Sequence variation in a designed miniprotein against the sliding clamp

The target was a sliding clamp, the ring-shaped protein that encircles DNA and tethers polymerases to it; the sequence used may be one domain of it.

Target sequence, sliding clamp: MSSIKLSERTSVLLANAATISPSIVLQPGKFLRTISDSSSILMIAQIEEEFPHEFPILDISKLLSILKLKNFKTCDLDFTTDKVVLKGDKVEATFWRSAKELTTLPPDGLVLENQDYQAEISHDQLSEFIRACSVLGHKIAKLVNSGGKSYLVGTNPEIDNSNDYTLELGETDMGDCSLMVEVGNLKVVEGNYTIKAYAETQVINLVSADASINYYIGMHLD

Starting binder sequence: MRLESFRLDDDRLILRFENGTIFRTPVDEGVTRELLERFVEEAREEIRDVFDAQEDPSQQVIYMFQLRYYLIRFLRRNGLRPRRR

This is the structural model for those sequences.
Amino acid sequence: MSSIKLSERTSVLLANAATISPSIVLQPGKFLRTISDSSSILMIAQIEEEFPHEFPILDISKLLSILKLKNFKTCDLDFTTDKVVLKGDKVEATFWRSAKELTTLPPDGLVLENQDYQAEISHDQLSEFIRACSVLGHKIAKLVNSGGKSYLVGTNPEIDNSNDYTLELGETDMGDCSLMVEVGNLKVVEGNYTIKAYAETQVINLVSADASINYYIGMHLD
Amino acid sequence: MRLESFRLDDDRLILRFENGTIFRTPVDEGVTRELLERFVEEAREEIRDVFDAQEDPSQQVIYMFQLRYYLIRFLRRNGLRPRRR
């Protein structure tokens, strides 16, 4: 039996993971990994917790909701082979192990070559960009290198004279490009990120500033 | 990786590969088993090397992203779209 306390950071990561897939397999090795059902987003995040063994969780959101209850403010998670017992103040709740085939076990990362785009974006810039896209009705973001500068452009690519929203991110010595992603796939855990894109493999990689969180996102292709 | 089987389960397409890899995605109400059989055959012919030989986990995920793209294109040609999620 192993007793673990989840950090607030890990709870935030699990909440974001729940938007990618309702289930997750907790594993030894101090990482959380999840991939969406449609294989469009992969998240890999380093954590400090060492889980004692694989433990598939069917419903992340239910687990997190219990951890927010008043009597679970100080909560120990006691893992056994078949269940985890959440022990709070004079209360406990049991989560049974789910069937492994209900959750996909993704790799530790992707091996990507021939990078076409790199830019830095702050949390405030990304949040404002997503909000502007919502206001303007843009569901597509373009990663654009042009004239020695990198941009993030909210757009409707089906409209010739789209009311584009353009954010300049910095200078680049990479060649010109225009690569697309769905704005909805940019809703990542709060933080500063490096945006990288790989046209050959049609993948976008968002790396947190301390490199502890990686998102891999499939491009939008029309 | 070789496709072992596929099925529709509560509006989800599930492809199971011999190496244990599972691809699943929501699909629209109009998608039939016959249409999915055509998709699988066309995908096998168009990207055969992806289906036949991948044991590296990174490459498997990259190919799953590509398979999703191919499915979206296929469904659009047939007047349908997969659900996003």
């Amino acid at each position: 039996m192993s007793s673990i306390k989840l950090s607030e950071r890990t709870s935030v990561l699990l909440a974001n993971a729940a938007t990618i897939s309702p289930s997750i397999v907790l594993q030894p090795g101090k990482f959380l990994r999840t991939i969406s059902d449609s294989s469009s987003i992969l998240m890999i995040a380093q954590i400090e917790e060492e889980f004692p063994h694989e433990f598939p969780i069917l419903d992340i959101s239910k687990l997190l909701s219990i951890l927010k209850l008043k009597n679970f403010k100080t909560c120990d998670l006691d893992f056994t082979t078949d269940k985890v017992v959440l022990k709070g103040d004079k209360v406990e709740a049991t989560f049974w192990r789910s069937a492994k085939e209900l959750t996909t076990l993704p790799p530790d990362g992707l091996v990507l070559e021939n990078q076409d785009y790199q830019a830095e974006i702050s949390h405030d810039q990304l949040s404002e960009f997503i909000r502007a896209c919502s206001v303007l009705g843009h569901k597509i973001a373009k990663l654009v290198n042009s004239g020695g500068k990198s941009y993030l452009v909210g757009t409707n690519p089906e409209i010739d004279n789209s009311n584009d929203y353009t954010l300049e991110l910095g200078e680049t010595d990479m060649g010109d490009c225009s690569l697309m992603v769905e704005v909805g796939n940019l809703k990542v855990v709060e933080g500063n990120y490096t945006i990288k894109a790989y046209a050959e493999t049609q993948v976008i990689n968002l790396v947190s500033a301390d490199a502890s969180i990686n998102y891999y996102i499939g491009m939008h292709l029309d | 990786m070789r496709l072992e089987s596929f099925r529709l389960d509560d509006d989800r397409l599930i492809l199971r590969f011999e190496n244990g890899t599972i691809f699943r995605t929501p699909v629209d109400e109009g998608v039939t088993r016959e249409l999915l059989e055509r998709f699988v055959e066309e995908a096998r012919e168009e990207i055969r090397d992806v289906f036949d030989a991948q044991e590296d986990p990174s490459q498997q995920v990259i190919y799953m992203f590509q398979l999703r793209y191919y499915l979206i294109r296929f469904l659009r040609r047939n007047g349908l779209r997969p659900r996003r999620r």

The binder was aimed at a groove on the clamp lined by nonpolar residues, among them I35, L42, V203 and Y216. Along one side ran a clamp loop from P107 to E113, rich in exposed backbone. Polar residues S38, S39 and S40 lay near the groove, and the acidic residues D37, E182 and E200 offered negative charge around it. In the starting model, binder helix 2 supplied most of the contacts: V61, I62 and F65 packed into the nonpolar surface, and R68 bonded to the backbone of clamp S38. Just before the helix, binder P57 and S58 met the 107–113 loop. Binder R12 and R84 formed salt bridges with clamp D37 and E182, and R24 hydrogen-bonded to clamp T104.

Each variant was compared with the parent sequence, meaning the best design up to that point. All structures and all outcomes described here were computed by a prediction model; none was measured, and whether any of these designs binds is unknown.

The first variant carried R76K, on binder helix 2. It scored level with the parent sequence, which was kept. R76 had only grazed clamp H220, L221 and D222, and the lysine made no lasting contact there. The swap preserved the positive charge, and the original contact was probably too slight in this parent for its loss to matter.

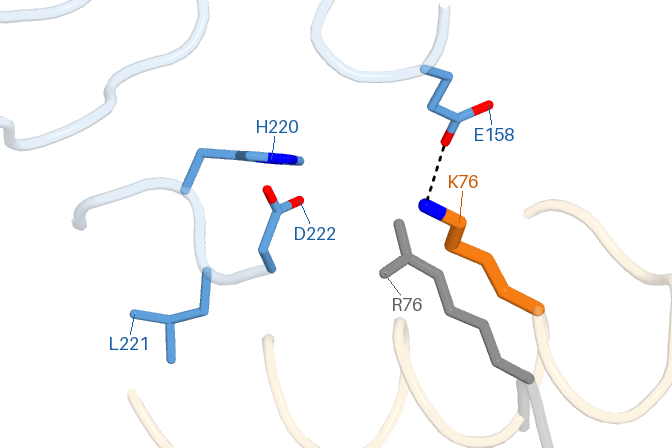
Close-up of R76K near clamp H220, L221 and D222, with the old side chain in gray, the new one in orange and the clamp residues in blue. These views use one predicted model apiece and draw its polar contacts as dashes; some don't hold up in repeat predictions, and the text doesn't count them.

The next variant paired R12Y, on strand 2, with M64L, on helix 2. The prediction put it level with the parent sequence, which stayed in place. R12 had formed a salt bridge with clamp D37, whereas Y12, which carries no charge, only brushed that residue. M64 had lightly touched clamp S39, and L64 packed against clamp P107 instead. The loss and the gain may have offset each other, but the pair cannot be separated.

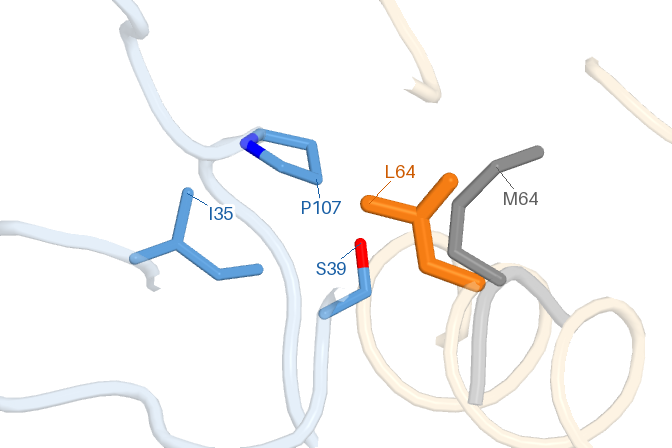
Close-up of M64L, with clamp I35, S39 and P107 drawn.

Three swaps were then made together: I62D and F65I on helix 2, and R85Q in the C-terminal tail. The variant scored below the parent sequence and was not carried forward. I62 had packed on clamp L112 and T201, and F65 on a broad patch including V203, Y216 and I217; R85 had only skimmed D37. The new interface was predicted too uncertainly for its contacts to be read. A charged aspartate is a poor match for a nonpolar neighbor such as L112, which may have contributed, though no single swap can be blamed.

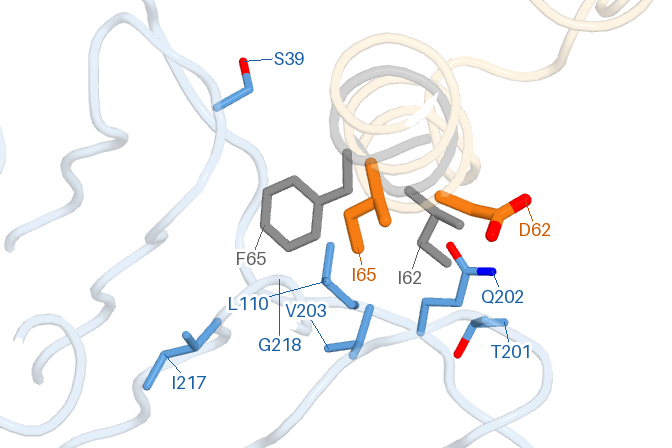
Close-up of I62D and F65I laid onto the earlier design's pose, with clamp residues including L110, T201, V203 and I217 drawn.

R24A, on strand 3, was tried alone. By the model it was about as likely to bind as the parent sequence, which was retained. R24 had hydrogen-bonded to clamp T104, a bond that alanine's short nonpolar side chain cannot make. That bond therefore seems to have carried little weight in this parent, although the placement of the new interface was itself uncertain.

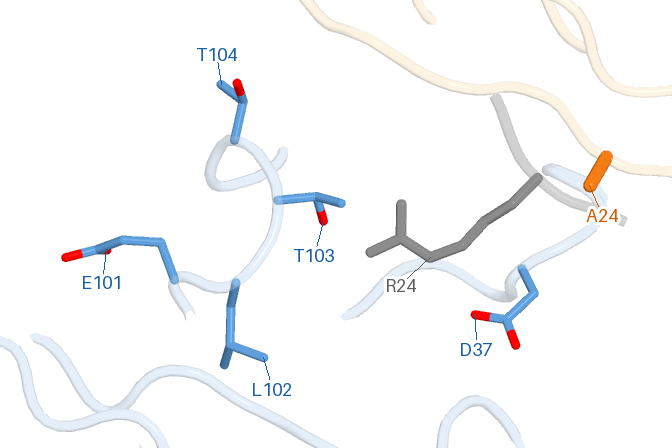
Close-up of R24A, with clamp residues including D37, E101 and T104 drawn.

P57I changed the loop leading into helix 2. This variant was less likely to bind, by the model, and the parent sequence was kept. P57 had packed on clamp P107, while the isoleucine interface could not be placed with confidence. Both side chains are nonpolar, so a loss of greasy character does not explain the drop, and the contacts offer no clear alternative.

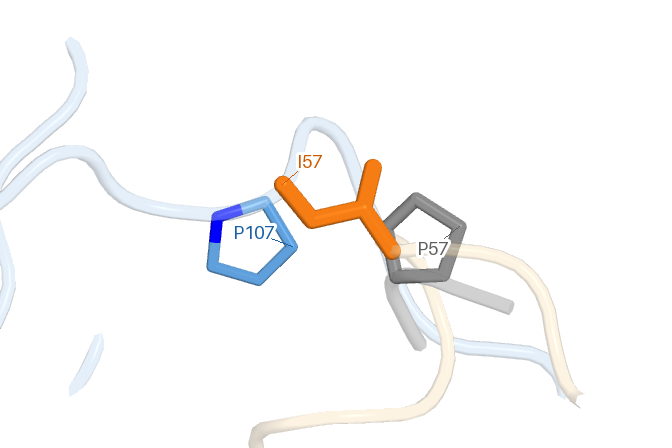
Close-up of P57I beside clamp P107.

The following variant combined R24K on strand 3, Q59R in the loop and I62A on helix 2. It came out far ahead in the prediction and became the new parent sequence. K24 kept the hydrogen bond to clamp T104 and added one from its own backbone to S39. R59 packed on clamp V111, which Q59 had only grazed, while A62 touched V111, L112 and T201 more lightly than I62 had touched its neighbors. Binder Q60 and V61 also gained backbone-to-backbone hydrogen bonds with clamp G109, and F65 lost its packing on S39. The firmer hold on the 107–113 loop may account for part of the gain, but the three swaps arrived together and share the credit.

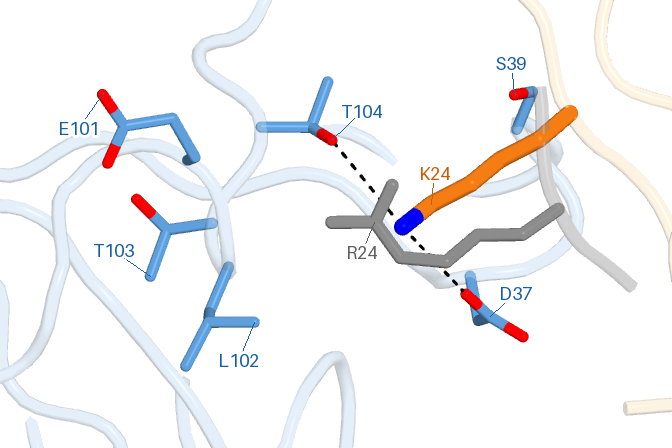
Close-up of R24K, with clamp residues including D37, S39 and T104 drawn.

Q66M, on helix 2, was next joined with R85K in the tail. The variant scored level with the parent sequence and was set aside. M66 packed on clamp T201 just as Q66 had, so the polar end of glutamine was probably not essential to that contact. R85 had faintly touched clamp T19 and I41, and K85 held no steady contact.

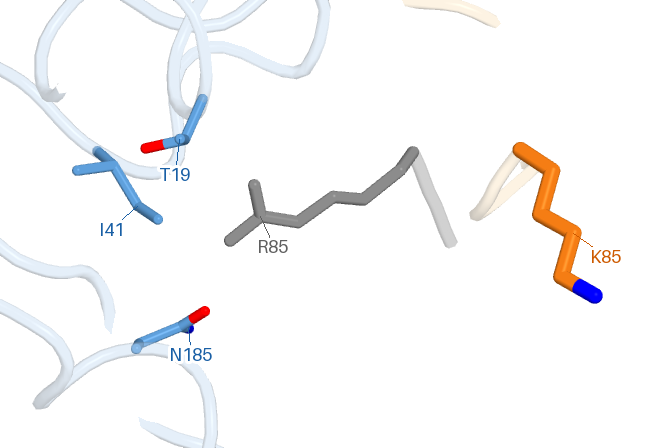
Close-up of R85K, with clamp T19, I41 and N185 drawn.

Another set of three comprised F23M on strand 3, with V61A and R73K on helix 2. It fell behind in the prediction, and the parent sequence stood. M23 only grazed clamp S39, on which F23 had packed. A61 kept its backbone bond with clamp G109 and its packing on L110, but lost the packing on G109 and Y216, as would be expected of a smaller side chain. K73 lost a slight touch on L221. Elsewhere, R59 gained a salt bridge with clamp E113 but gave up its packing on V111, and K24 lost its backbone bond to S39. The individual effects remain unresolved.

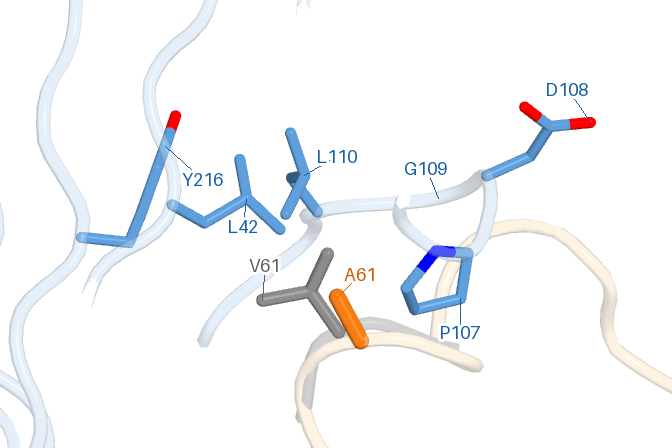
Close-up of V61A, with clamp residues including P107, G109, L110 and Y216 drawn.

R68A and R76V removed two arginines from helix 2. The variant scored far below the parent sequence, which was kept. In this parent, R68 packed on clamp S40 and G218 and its side chain hydrogen-bonded to the backbone of M219, while R76 did the same to the backbone of L221. Neither alanine nor valine has a side chain able to form such bonds, a likely reason for the fall, though the new interface was too uncertain to inspect and the two losses were not tested apart.

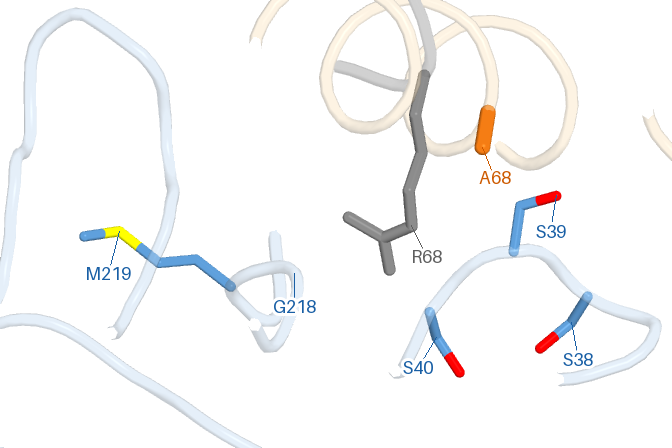
Close-up of R68A, with clamp residues including S38, S40, G218 and M219 drawn.

S58A, in the loop before helix 2, was tested alone. It was much less likely to bind, by the model, and was not adopted. S58 had bonded through its backbone to the backbone of clamp L110 and V111, and had packed on V111. Alanine retains a backbone that could make the same bonds, so these contacts do not explain the size of the drop; the variant's own interface was not confidently placed.

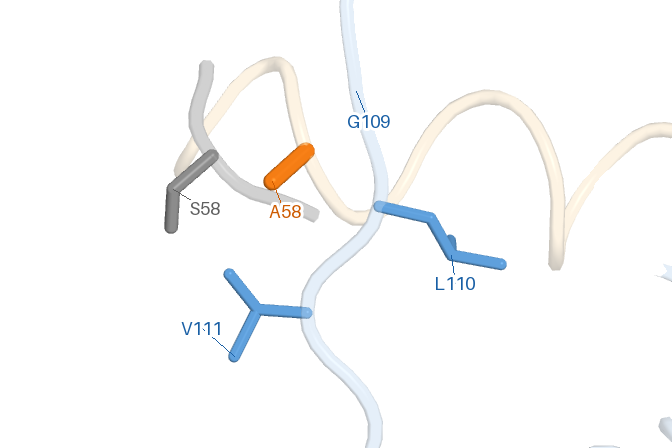
Close-up of S58A, with clamp G109, L110 and V111 drawn.

Y69G, on helix 2, was also a single swap. It scored above the parent sequence and replaced it. Y69 had packed on clamp Q202 and L221, whereas G69, with no side chain to speak of, barely reached them. The gain thus came with less contact rather than more, and the listed interactions do not account for it.

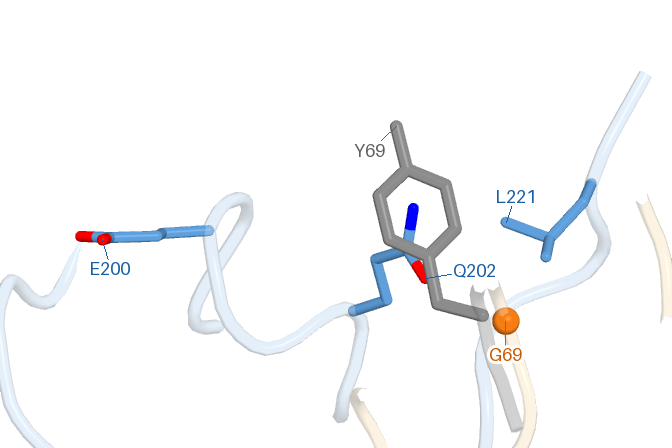
Close-up of Y69G, with clamp E200, Q202 and L221 drawn.

Q60E and Q66K, both on helix 2, were introduced together. The variant came out ahead in the prediction and was carried forward as the parent sequence. E60 kept the packing on clamp P107 and the backbone bond with G109, and its side chain added hydrogen bonds to the backbone of D108 and G109, despite lying close to the like charge of D108. K66 exchanged packing on clamp T201 for a salt bridge with E200, and K24, itself unchanged, now paired with D37. Opposite charges at K66 and E200 plausibly helped, but the contribution of each swap is unknown.

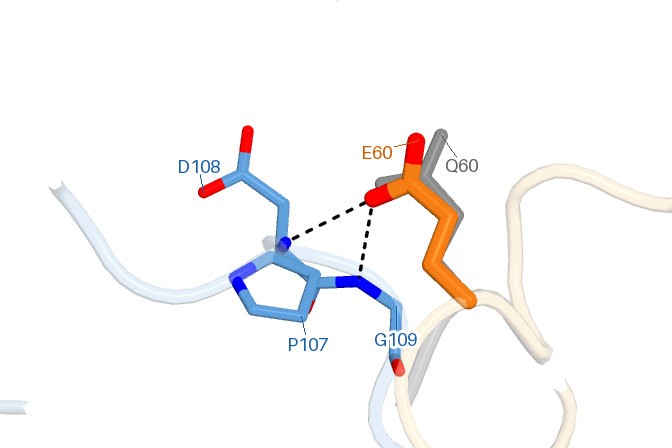
Close-up of Q60E, with clamp P107, D108 and G109 drawn.

R85N altered the tail once more. By the model it was neither more nor less likely to bind than the parent sequence, which remained. R85 had made no steady contact, and N85 merely grazed clamp D37 and S38. The salt bridge between K24 and clamp D37 disappeared from the model without a visible penalty, so it was probably not decisive by itself.

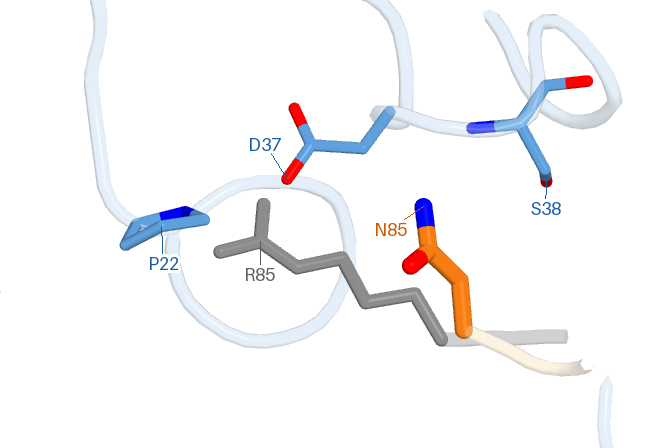
Close-up of R85N, with clamp P22, D37 and S38 drawn.

T25A on strand 3, G69A on helix 2 and R84S in the tail formed the next variant. Its score matched that of the parent sequence, and it was not carried forward. A25 only brushed clamp D37 and S38, where T25 had packed on S38. A69 packed on clamp Q202 and L221, which G69 had scarcely met. Serine has no charge with which to replace R84's salt bridge to clamp E182, and K24 again lost its partner D37. Any gains and losses among the three were hidden in the combined result.

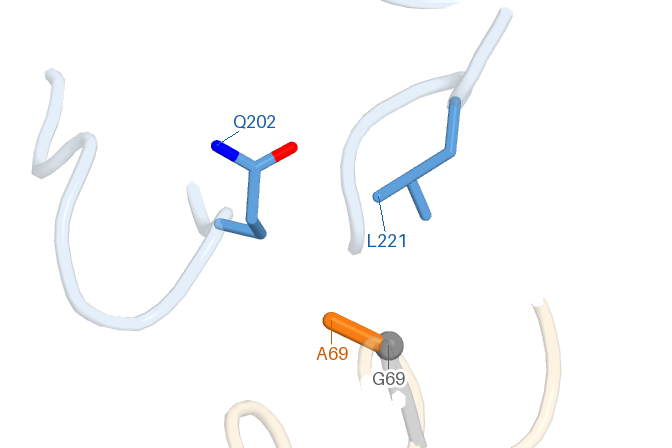
Close-up of G69A beside clamp Q202 and L221.

P57A, in the loop, was combined with A62S and R73K on helix 2. The variant dropped far behind in the prediction, leaving the parent sequence unchanged. A57 gained a backbone bond with clamp G109, but E60 lost its own there. S62 grazed V111, L112 and T201 exactly as A62 had, and K73 kept a slight touch on Q202 but not on L221. R68 gained a hydrogen bond to clamp S40. These modest changes do not explain so large a fall, and nothing shows which swap caused it.

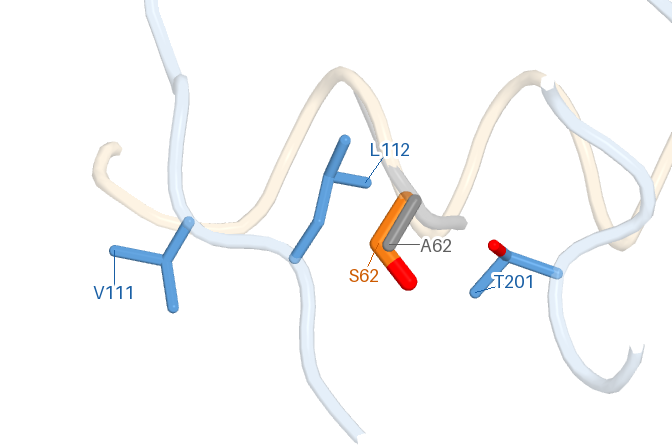
Close-up of A62S, with clamp V111, L112 and T201 drawn.

S58A was then repeated in the current parent sequence, which differed from the earlier background at positions 60, 66 and 69. This time it scored level, and the parent was kept. A58 preserved both backbone bonds, to clamp L110 and V111, and the packing on V111. The serine hydroxyl was evidently not needed for these contacts here; why the same swap had fared so differently before is not clear from them.

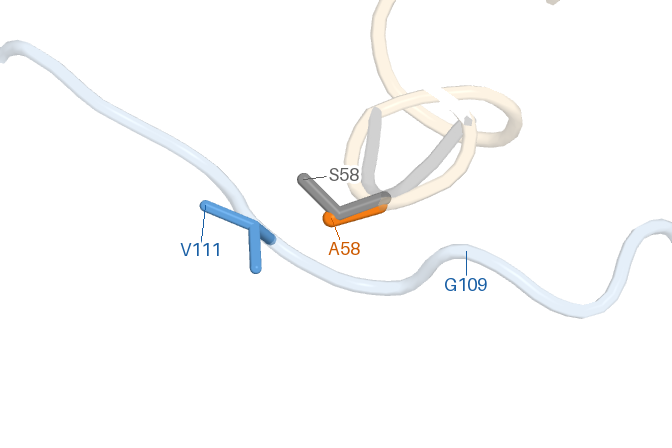
Close-up of S58A in the later parent sequence, with clamp G109 and V111 drawn.

M64I, on helix 2, was paired with R84S in the tail. The prediction showed no meaningful difference from the parent sequence, which was retained. M64 had packed on clamp I35 and P107, while I64 only touched S39 and P107. The salt bridge from R84 to clamp E182 was lost, and V61 no longer packed on P107. In return, binder I22 packed on T104 and E60 on G109. These new contacts may have compensated for the losses.

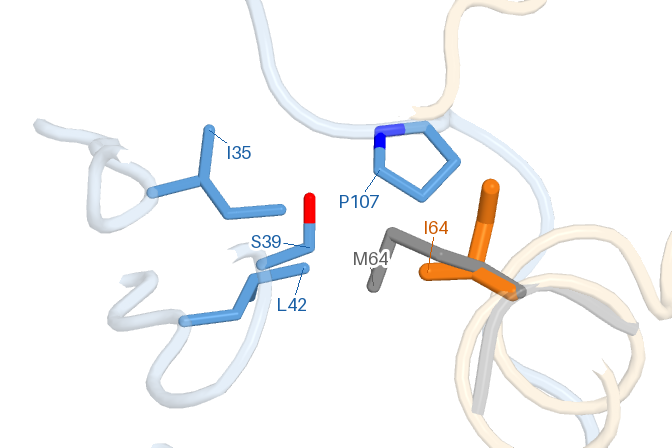
Close-up of M64I, with clamp I35, S39, L42 and P107 drawn.

P26M, on strand 3, was joined with G69Y, which restored the original tyrosine on helix 2. The variant was less likely to bind, by the model, and was rejected. M26 grazed clamp D37 and S38, where P26 had packed on S38. Y69 packed again on Q202 and L221. Binder M64 gained packing on S39, and R85 a bond from its backbone to S38, but R12 and K24 both lost their salt bridges with clamp D37. Losing both opposite-charge pairs may have contributed, although the two swaps cannot be told apart.

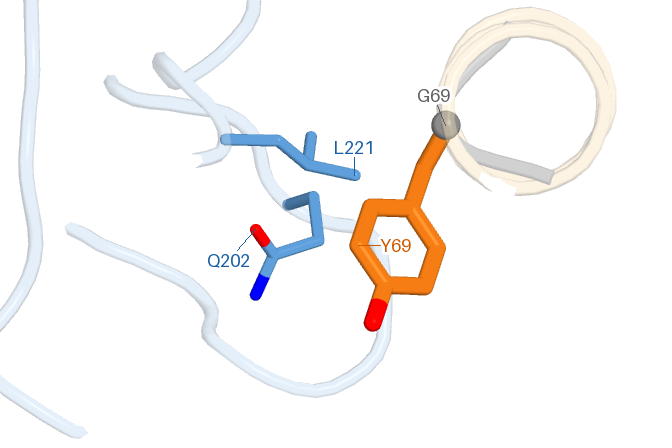
Close-up of G69Y beside clamp Q202 and L221.

The best design overall was therefore the parent sequence that included Q60E/Q66K. It differed from the starting binder by R24K, Q59R, Q60E, I62A, Q66K and Y69G, and was predicted to be far more likely to bind.

Final binder sequence: MRLESFRLDDDRLILRFENGTIFKTPVDEGVTRELLERFVEEAREEIRDVFDAQEDPSREVAYMFKLRGYLIRFLRRNGLRPRRR

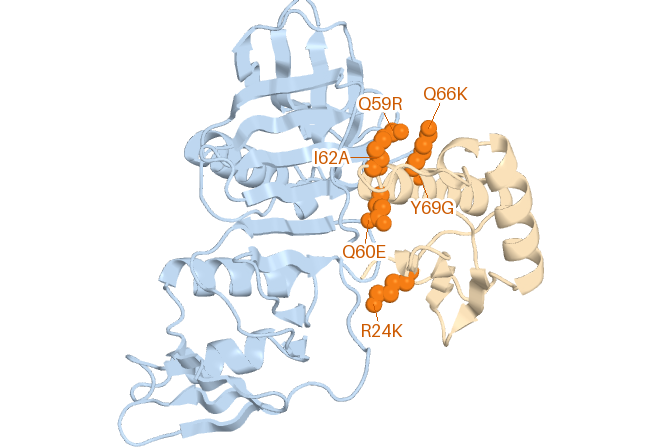
The whole final complex, with the clamp in pale blue, the binder in pale orange and the side chains that differ from the start shown as orange spheres.

Taken together, the predictions favor a binder whose helix fills the clamp's nonpolar groove while its N-terminal end holds the 107–113 loop. Positions 61 and 65 carry the nonpolar contact and appear to want valine and phenylalanine; smaller or reshaped replacements appeared only in variants that lost ground, always alongside other swaps. Position 64 tolerated methionine, leucine or isoleucine. At 62, alanine belonged to a strongly improved combination, while aspartate and serine appeared in poorer ones, so alanine is the safer choice but not a proven cause.

At the loop, proline at 57 is favored: isoleucine alone was predicted to be worse. Position 58 needs its backbone bonds, and whether alanine can replace serine depended on the rest of the sequence. Glutamate at 60 and lysine at 66 are favored as a pair, the first reaching the loop's backbone and the second meeting clamp E200.

Arginines at 68 and 76 should not both be exchanged for nonpolar residues; lysine at 76 was tolerated in the starting design. Position 69 favors a small residue, since glycine improved on tyrosine by itself. Positive charge near clamp D37 and E182 is reasonable but, singly, looks dispensable, and the tail at 85 accepted lysine or asparagine without apparent cost. What the predictions advise against is charge facing the nonpolar groove, bulk at 69, and judging a swap by its number of contacts alone.